Biochemist: The target is AcpXL, a bacterial acyl carrier protein, and the binder is an 86-residue minibinder.

Target sequence: MNVNEVYPKVSEIIADVLVIDQDDVTVDKSLIMDLGAESIDFLDLVFQLEKEFKIKIPRGQLEKNARGDLAEDEFEKGGALTERGLAALKSYLSEVPAERFKTNMKVNEIPMLFTVETFCKLVVSALQEQQAVEALA

Starting binder: SRYDMERRFDMIVEVFGGGYDSLLEVYNKLAAIVDAPGPVDDKAVEDLKAEIERRFSYKQARVLPGYVDVTVDEAREEKRLAAANQ

Predicted structure:
Amino acid sequence: MNVNEVYPKVSEIIADVLVIDQDDVTVDKSLIMDLGAESIDFLDLVFQLEKEFKIKIPRGQLEKNARGDLAEDEFEKGGALTERGLAALKSYLSEVPAERFKTNMKVNEIPMLFTVETFCKLVVSALQEQQAVEALA
Amino acid sequence: SRYDMERRFDMIVEVFGGGYDSLLEVYNKLAAIVDAPGPVDDKAVEDLKAEIERRFSYKQARVLPGYVDVTVDEAREEKRLAAANQ
């Protein structure tokens, strides 16, 4: 499974949730900044993706993935990303253009970076984890 | 699973920011539907969705049926697998 294989269905779901034209849902679009998503839309999106792909997307999974092996205080302090935290975030969100990241970025601003491709990658990763668990059975 | 049902419910409570008693009623009715022995009762699912549409704002009435649908789909699959393993 790769981004290209999941994109048709992911873009369809995003368009349905946001009540917009699927042709506008291209991989580079920020859900918040470009497509107008709100917190309730992210919740609806997560439920629809879990249903469609039979995957689990726990709360804050994208932020947890970005943190990786960093301790919480290595990633952020007082609600702001550290230098190491920002570097880890940029590495994880490699699909996001570098100019969208701020040097003094706050943790609560991270969702503004999420693009359609970000969610495609999230779905691919979740499918791969599920396949790995099933293979061990 | 009940864990996933609770996880999703917690996300709803946080995002909605109010109306906990009404949300808990939806949760409990959904739990009764999926915990009942035998196949999931389609009429009960549709009745719950209709109740949601009457009681909640248009944005809430979009998310809650989605929550019901994903929960019911998982329950149907679990029940189908349990029956196949007899």

Where do they meet?

Structural biologist: On a mostly helical patch of the target, where hydrophobic Ile40, Leu43 and Phe47 lie among charged residues such as Glu38, Glu50, Lys51, Lys56 and Arg59. The binder covers it with helices 1 and 4. All structures and outcomes here are computed predictions, not measurements of binding.

Biochemist: With the starting design as the running best, what do the binder substitutions Glu14Gln and Tyr67Leu do?

Structural biologist: Glu14, in helix 1, forms a salt bridge with target Arg59, and Tyr67, in helix 4, rests on target Phe47. The variant is a large predicted loss. Gln14 hydrogen-bonds to Arg59 and Leu67 still reaches Phe47, but giving up the charge pair, the aromatic ring or both may be costly.

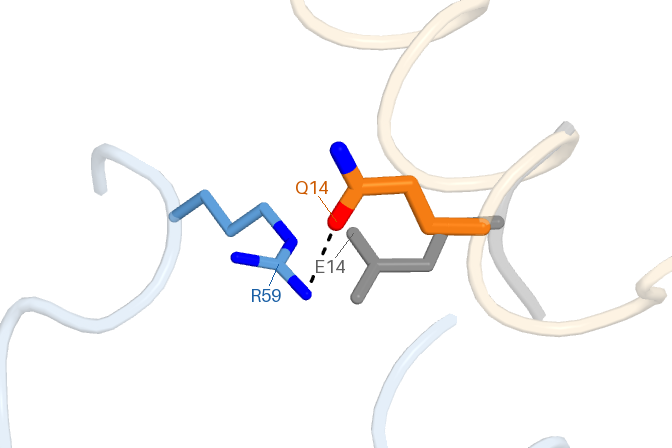
Glu14Gln beside target Arg59, with the old side chain gray, the new one orange and target residues blue. The close-ups each come from a single predicted structure, whose polar contacts are dashed; only those that persist from model to model count as bonds in the text.

Biochemist: What about Arg7Glu with Ile12Arg, both in helix 1?

Structural biologist: Arg7 pairs with target Glu50, hydrogen-bonds to the backbone of Ile57 and touches Pro58, while Ile12 lies against target Leu43 and Phe47. A large loss is predicted, with no reliable binding geometry. Like charges meeting at Glu50 could explain it, as could a charge pushed onto hydrophobic surface.

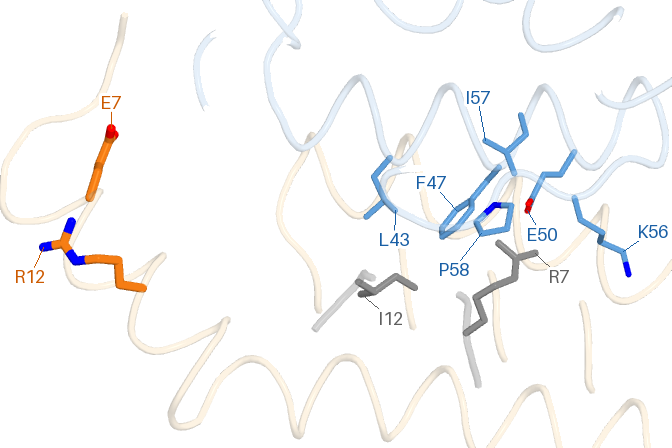
Arg7Glu and Ile12Arg overlaid on the earlier pose, near target Leu43, Phe47 and Glu50.

Biochemist: And Ile12Arg with Lys59Phe?

Structural biologist: Binder Lys59, in helix 4, bridges to target Glu38 and leans on Ile40, while Ile12 covers Leu43 and Phe47. This gives a large predicted loss and an uncertain placement. Arg12 is a recurring suspect, but phenylalanine also cannot pair with Glu38.

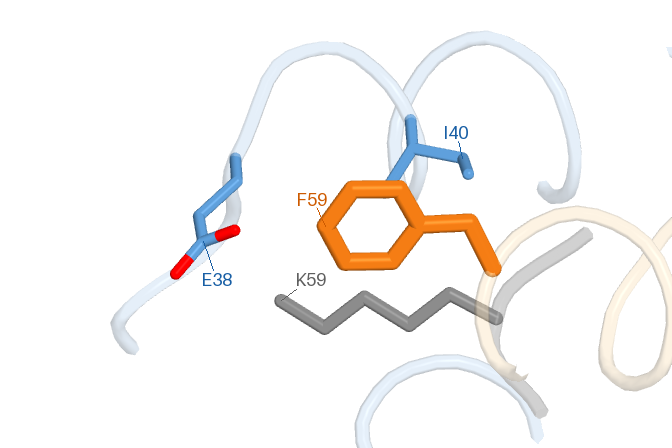
Lys59Phe overlaid on the earlier pose, with target Glu38 and Ile40.

Biochemist: How does Asp4Gln with Lys59Tyr fare?

Structural biologist: Asp4, in helix 1, pairs with target Lys56, and Lys59 with target Glu38. The predicted loss is large, and the binder finds no convincing position. Both substitutions remove a complementary charge, so either could be responsible.

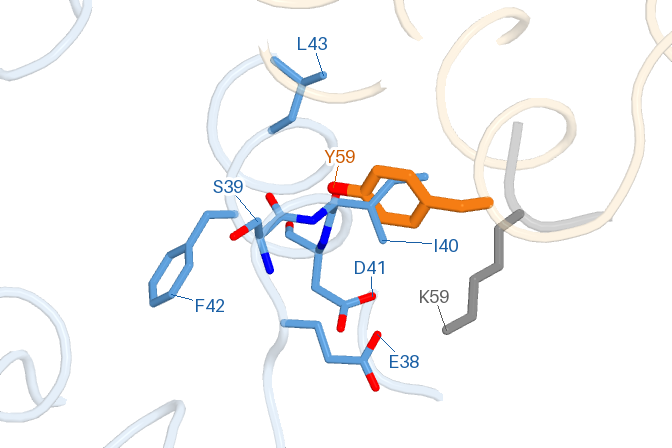
Lys59Tyr overlaid on the earlier pose, with target Glu38 through Leu43.

Biochemist: Suppose Glu14Gln comes with Glu74Phe.

Structural biologist: Glu14 has its bridge to target Arg59, while Glu74, in helix 4, only grazes target Lys56. The result is a predicted loss. Gln14 again makes a hydrogen bond, Phe74 settles against target Lys54, and binder Asp69 gains a bridge to target Lys51. Both Gln14 variants fall behind, which suggests that the charge matters without proving it.

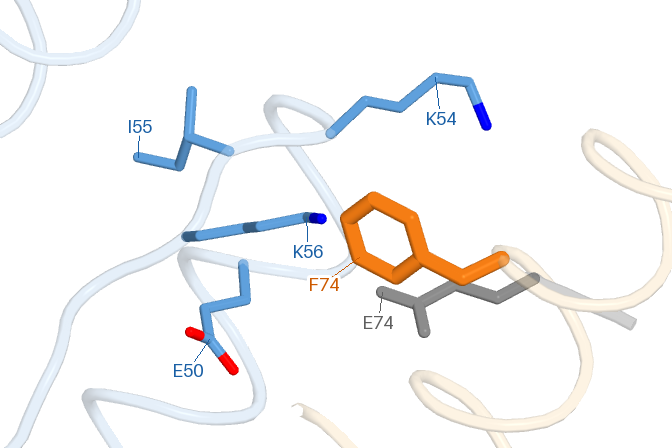
Glu74Phe with target Glu50, Lys54, Ile55 and Lys56.

Biochemist: What does Ile12Val do alone?

Structural biologist: Ile12 spans target Leu43 and Phe47. Predicted binding is essentially unchanged, and the running best stays. Valine keeps Phe47 but lets go of Leu43, so a slightly smaller hydrophobic group seems sufficient.

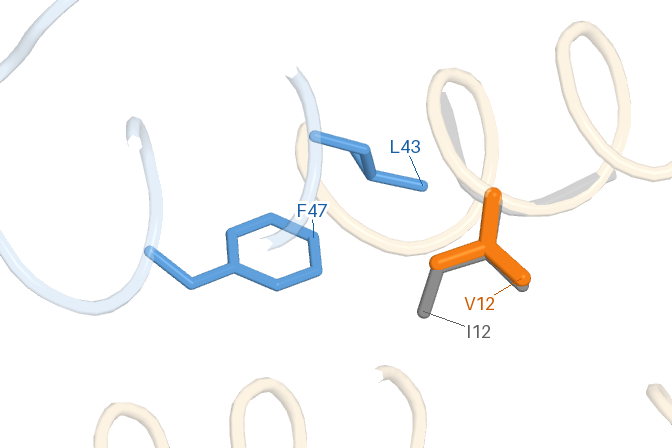
Ile12Val with target Leu43 and Phe47.

Biochemist: And Phe16Leu, in helix 1?

Structural biologist: Phe16 sits against target Ile40. This comes out as a predicted loss. Leucine still touches Ile40, but binder Asp73 loses its bridge to target Lys51. The broader ring may cover Ile40 better or steady the binder's own packing.

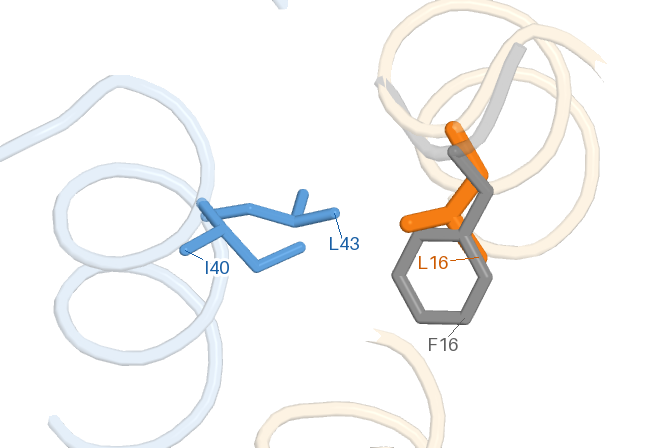
Phe16Leu with target Ile40 and Leu43.

Biochemist: What happens with Arg8Phe and Lys59Arg?

Structural biologist: Arg8, in helix 1, lies along target Phe47 and pairs with Glu50, while Lys59 contacts target Glu38 and Ile40. The prediction is a large loss, without a trustworthy arrangement of the two chains. Since position 59 stays positive, I suspect the missing bridge from Arg8, though arginine's different shape could also matter.

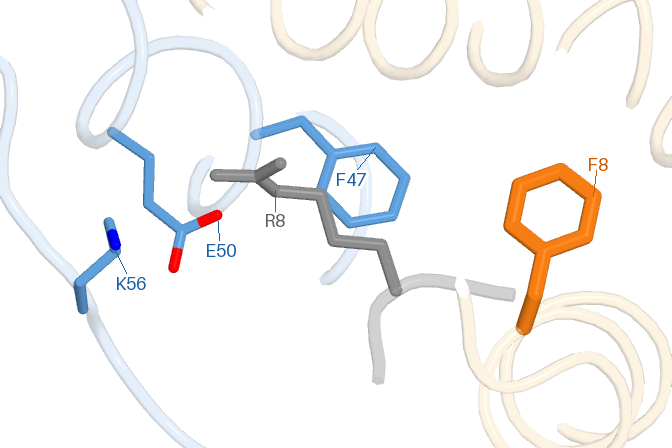
Arg8Phe overlaid on the earlier pose, with target Phe47, Glu50 and Lys56.

Biochemist: How about Tyr67Arg by itself?

Structural biologist: Tyr67 contacts target Phe47. Replacing it brings a large predicted loss and leaves the docking unresolved. A flexible, charged side chain is probably a poor substitute for a ring on this hydrophobic surface.

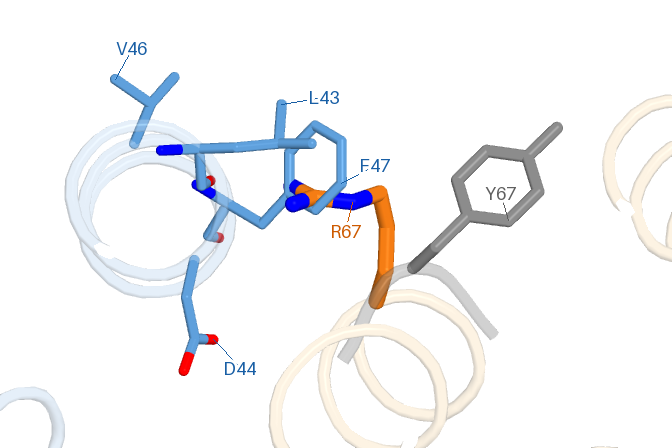
Tyr67Arg overlaid on the earlier pose, with target Leu43, Asp44, Val46 and Phe47.

Biochemist: What about Met11Glu, in helix 1?

Structural biologist: Met11 touches target Leu43 and Arg59. The variant is a predicted gain and becomes the running best. Glu11 stays against Arg59 and hydrogen-bonds to its backbone, an interaction that plausibly suits this loop better than methionine's packing. Binder Val15 also reaches Arg59, and binder Lys59 adds a bridge to target Asp41. Meanwhile Arg7 loses its hydrogen bond to target Ile57, and Glu14 stops packing against Arg59 but keeps its bridge.

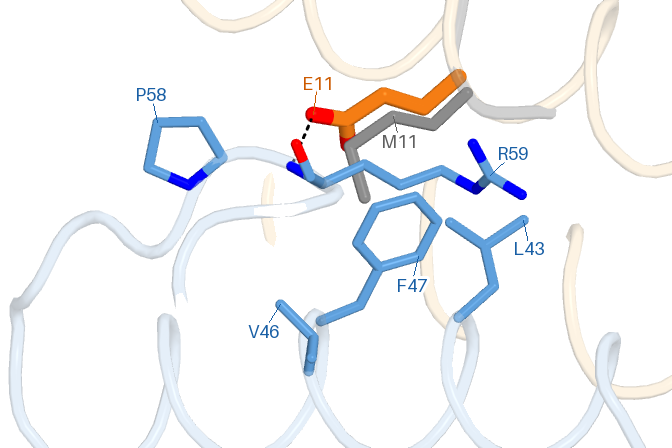
Met11Glu with target Leu43, Val46, Phe47, Pro58 and Arg59.

Biochemist: With Glu11 in place, what do Gly66Trp and Val70Leu do in helix 4?

Structural biologist: Gly66 hardly reaches target Phe47 and Gln48, and Val70 rests on target Glu50 and Lys51. Together they yield a predicted gain, and both join the running best. Trp66 lies across Phe47, Gln48 and Lys51, while Leu70 adds Phe47 to valine's contacts. Binder Asp73 no longer packs against Lys51, though their bridge remains. The larger side chains probably bury more surface around Phe47, but their contributions cannot be separated.

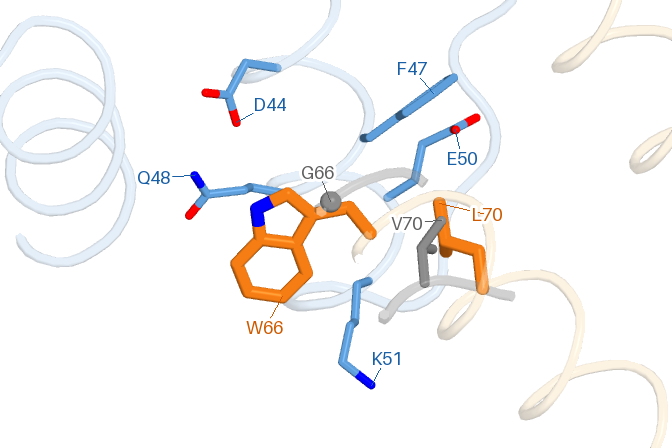
Gly66Trp and Val70Leu with target Asp44, Phe47, Gln48, Glu50 and Lys51.

Biochemist: On that background, how do Arg7Val and Phe16Ile fare?

Structural biologist: Arg7 bridges to target Glu50 and touches Pro58, and Phe16 covers target Ile40. A large predicted loss follows. Val7 makes no lasting contact, and Ile16 only brushes Ile40. Binder Arg8 is no longer close to the like charge of target Lys56, but that relief seems small beside the missing contacts.

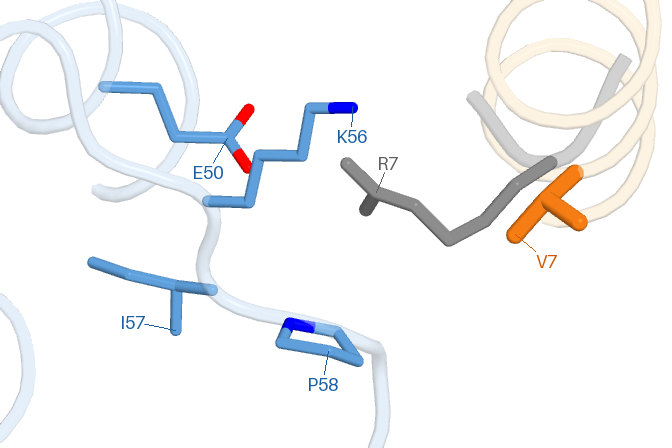
Arg7Val with target Glu50, Lys56, Ile57 and Pro58.

Biochemist: And Ile12Val on this running best?

Structural biologist: Ile12 still contacts target Leu43 and Phe47. There is no appreciable predicted change, so isoleucine stays. Valine again holds only Phe47, suggesting that this position's contact with Leu43 is dispensable.

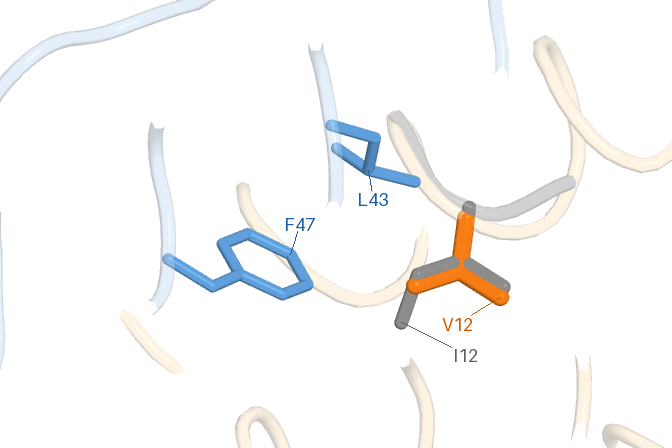
Ile12Val beside target Leu43 and Phe47.

Biochemist: What does Asp69Asn do in helix 4?

Structural biologist: Asp69 lies against target Lys51. The substitution produces a predicted loss. Asn69 keeps that contact, and binder Arg62 even picks up packing and a backbone hydrogen bond with target Val17. The contacts do not explain the result, though a negative charge near Lys51 may help without a steady salt bridge.

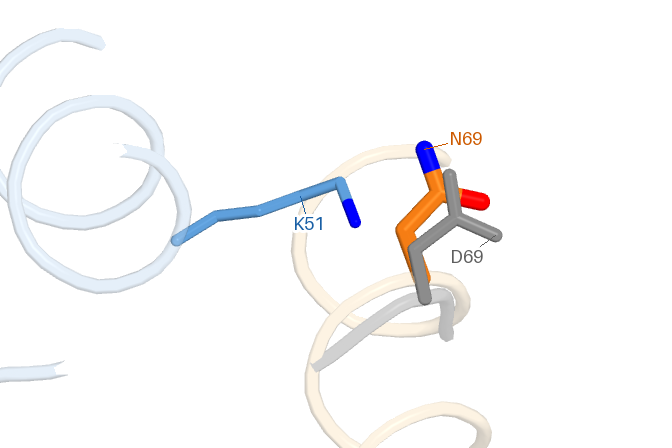
Asp69Asn with target Lys51.

Biochemist: How about Tyr67Phe?

Structural biologist: Tyr67 rests on target Phe47. Predicted binding holds level, and tyrosine is retained. Phe67 keeps the contact, and binder Trp66 gains a hydrogen bond to target Asp44. Set beside the arginine and leucine variants, this suggests that the ring matters more than the hydroxyl.

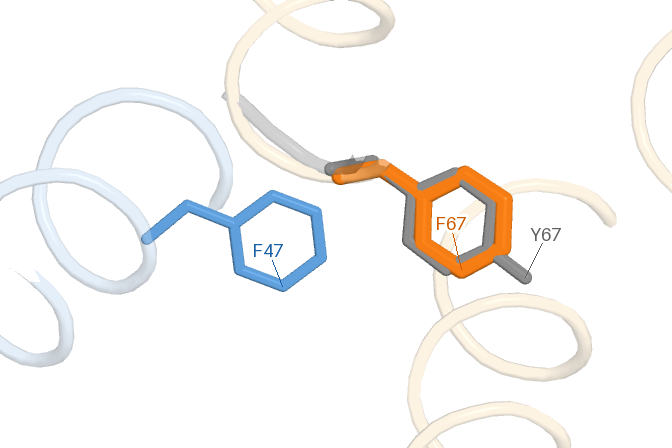
Tyr67Phe with target Phe47.

Biochemist: What about Glu25Lys with Asn28Glu?

Structural biologist: Both sit in helix 2, without stable contact with the target. The variant is neutral in the prediction, and neither substitution is kept. The new side chains also stay clear of the target, which probably explains the tolerance.

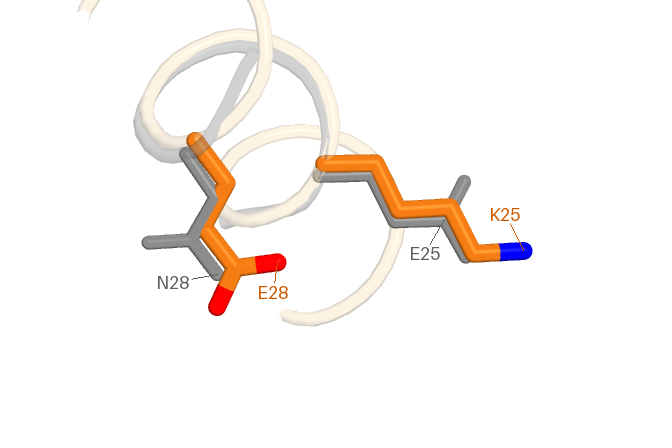
Glu25Lys and Asn28Glu, with no target residue near enough to draw.

Biochemist: And Ile12Val together with Ser22Ala?

Structural biologist: Ile12 touches target Leu43 and Phe47, while Ser22, in helix 2, has no persistent partner on the target. Predicted binding is about the same, so the running best stands. Val12 reaches both Leu43 and Phe47 this time, and Ala22 stays off the interface. Valine's contact with Leu43 appears marginal.

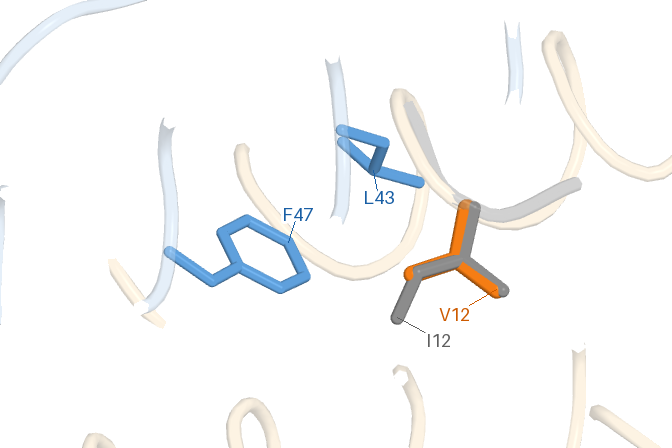
Ile12Val against target Leu43 and Phe47.

Biochemist: Which design is best overall?

Structural biologist: The one carrying Met11Glu, Gly66Trp and Val70Leu. It is a large predicted gain over the start, with a confidently modelled interface.

Final binder: SRYDMERRFDEIVEVFGGGYDSLLEVYNKLAAIVDAPGPVDDKAVEDLKAEIERRFSYKQARVLPWYVDLTVDEAREEKRLAAANQ

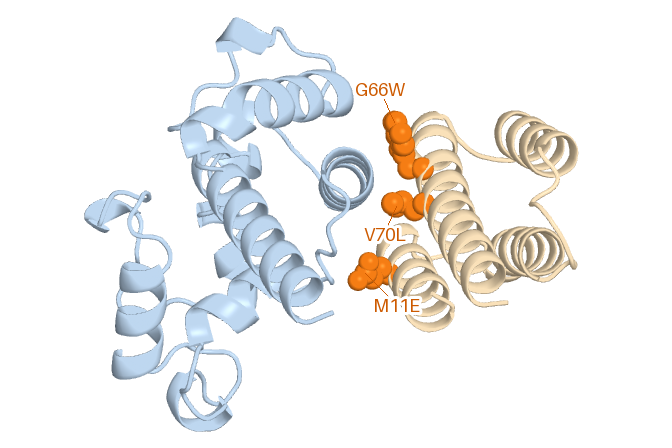
The final complex, with the target pale blue, the binder pale orange and the side chains that differ from the start as orange spheres.

Biochemist: So what does this target want from a binder?

Structural biologist: The predictions favor hydrophobic cover over target Ile40, Leu43 and Phe47. On the binder, that means isoleucine or valine at 12, phenylalanine at 16, an aromatic ring at 67, and the bulky pair Trp66 and Leu70. Val15 and Val63 also cover this patch, though neither is varied.

Around it, they favor matched polar partners, naming the binder first: Glu11 for the backbone of Arg59, Glu14 for its side chain, Arg7 and Arg8 for Glu50, Asp4 for Lys56, Lys59 for Glu38 and Asp41, and Asp69 and Asp73 near Lys51. Binder Arg62 also bridges to target Asp16 and Asp44. Among these, only positions 11 and 69 are tested alone.

They disfavor arginine at 67 and probably at 12, smaller aliphatic residues at 16, and removing the complementary charges at the rim. A polar group can suit a position bordering the hydrophobic patch when it has a partner, as Glu11 does, but the cover over its center is best kept nonpolar.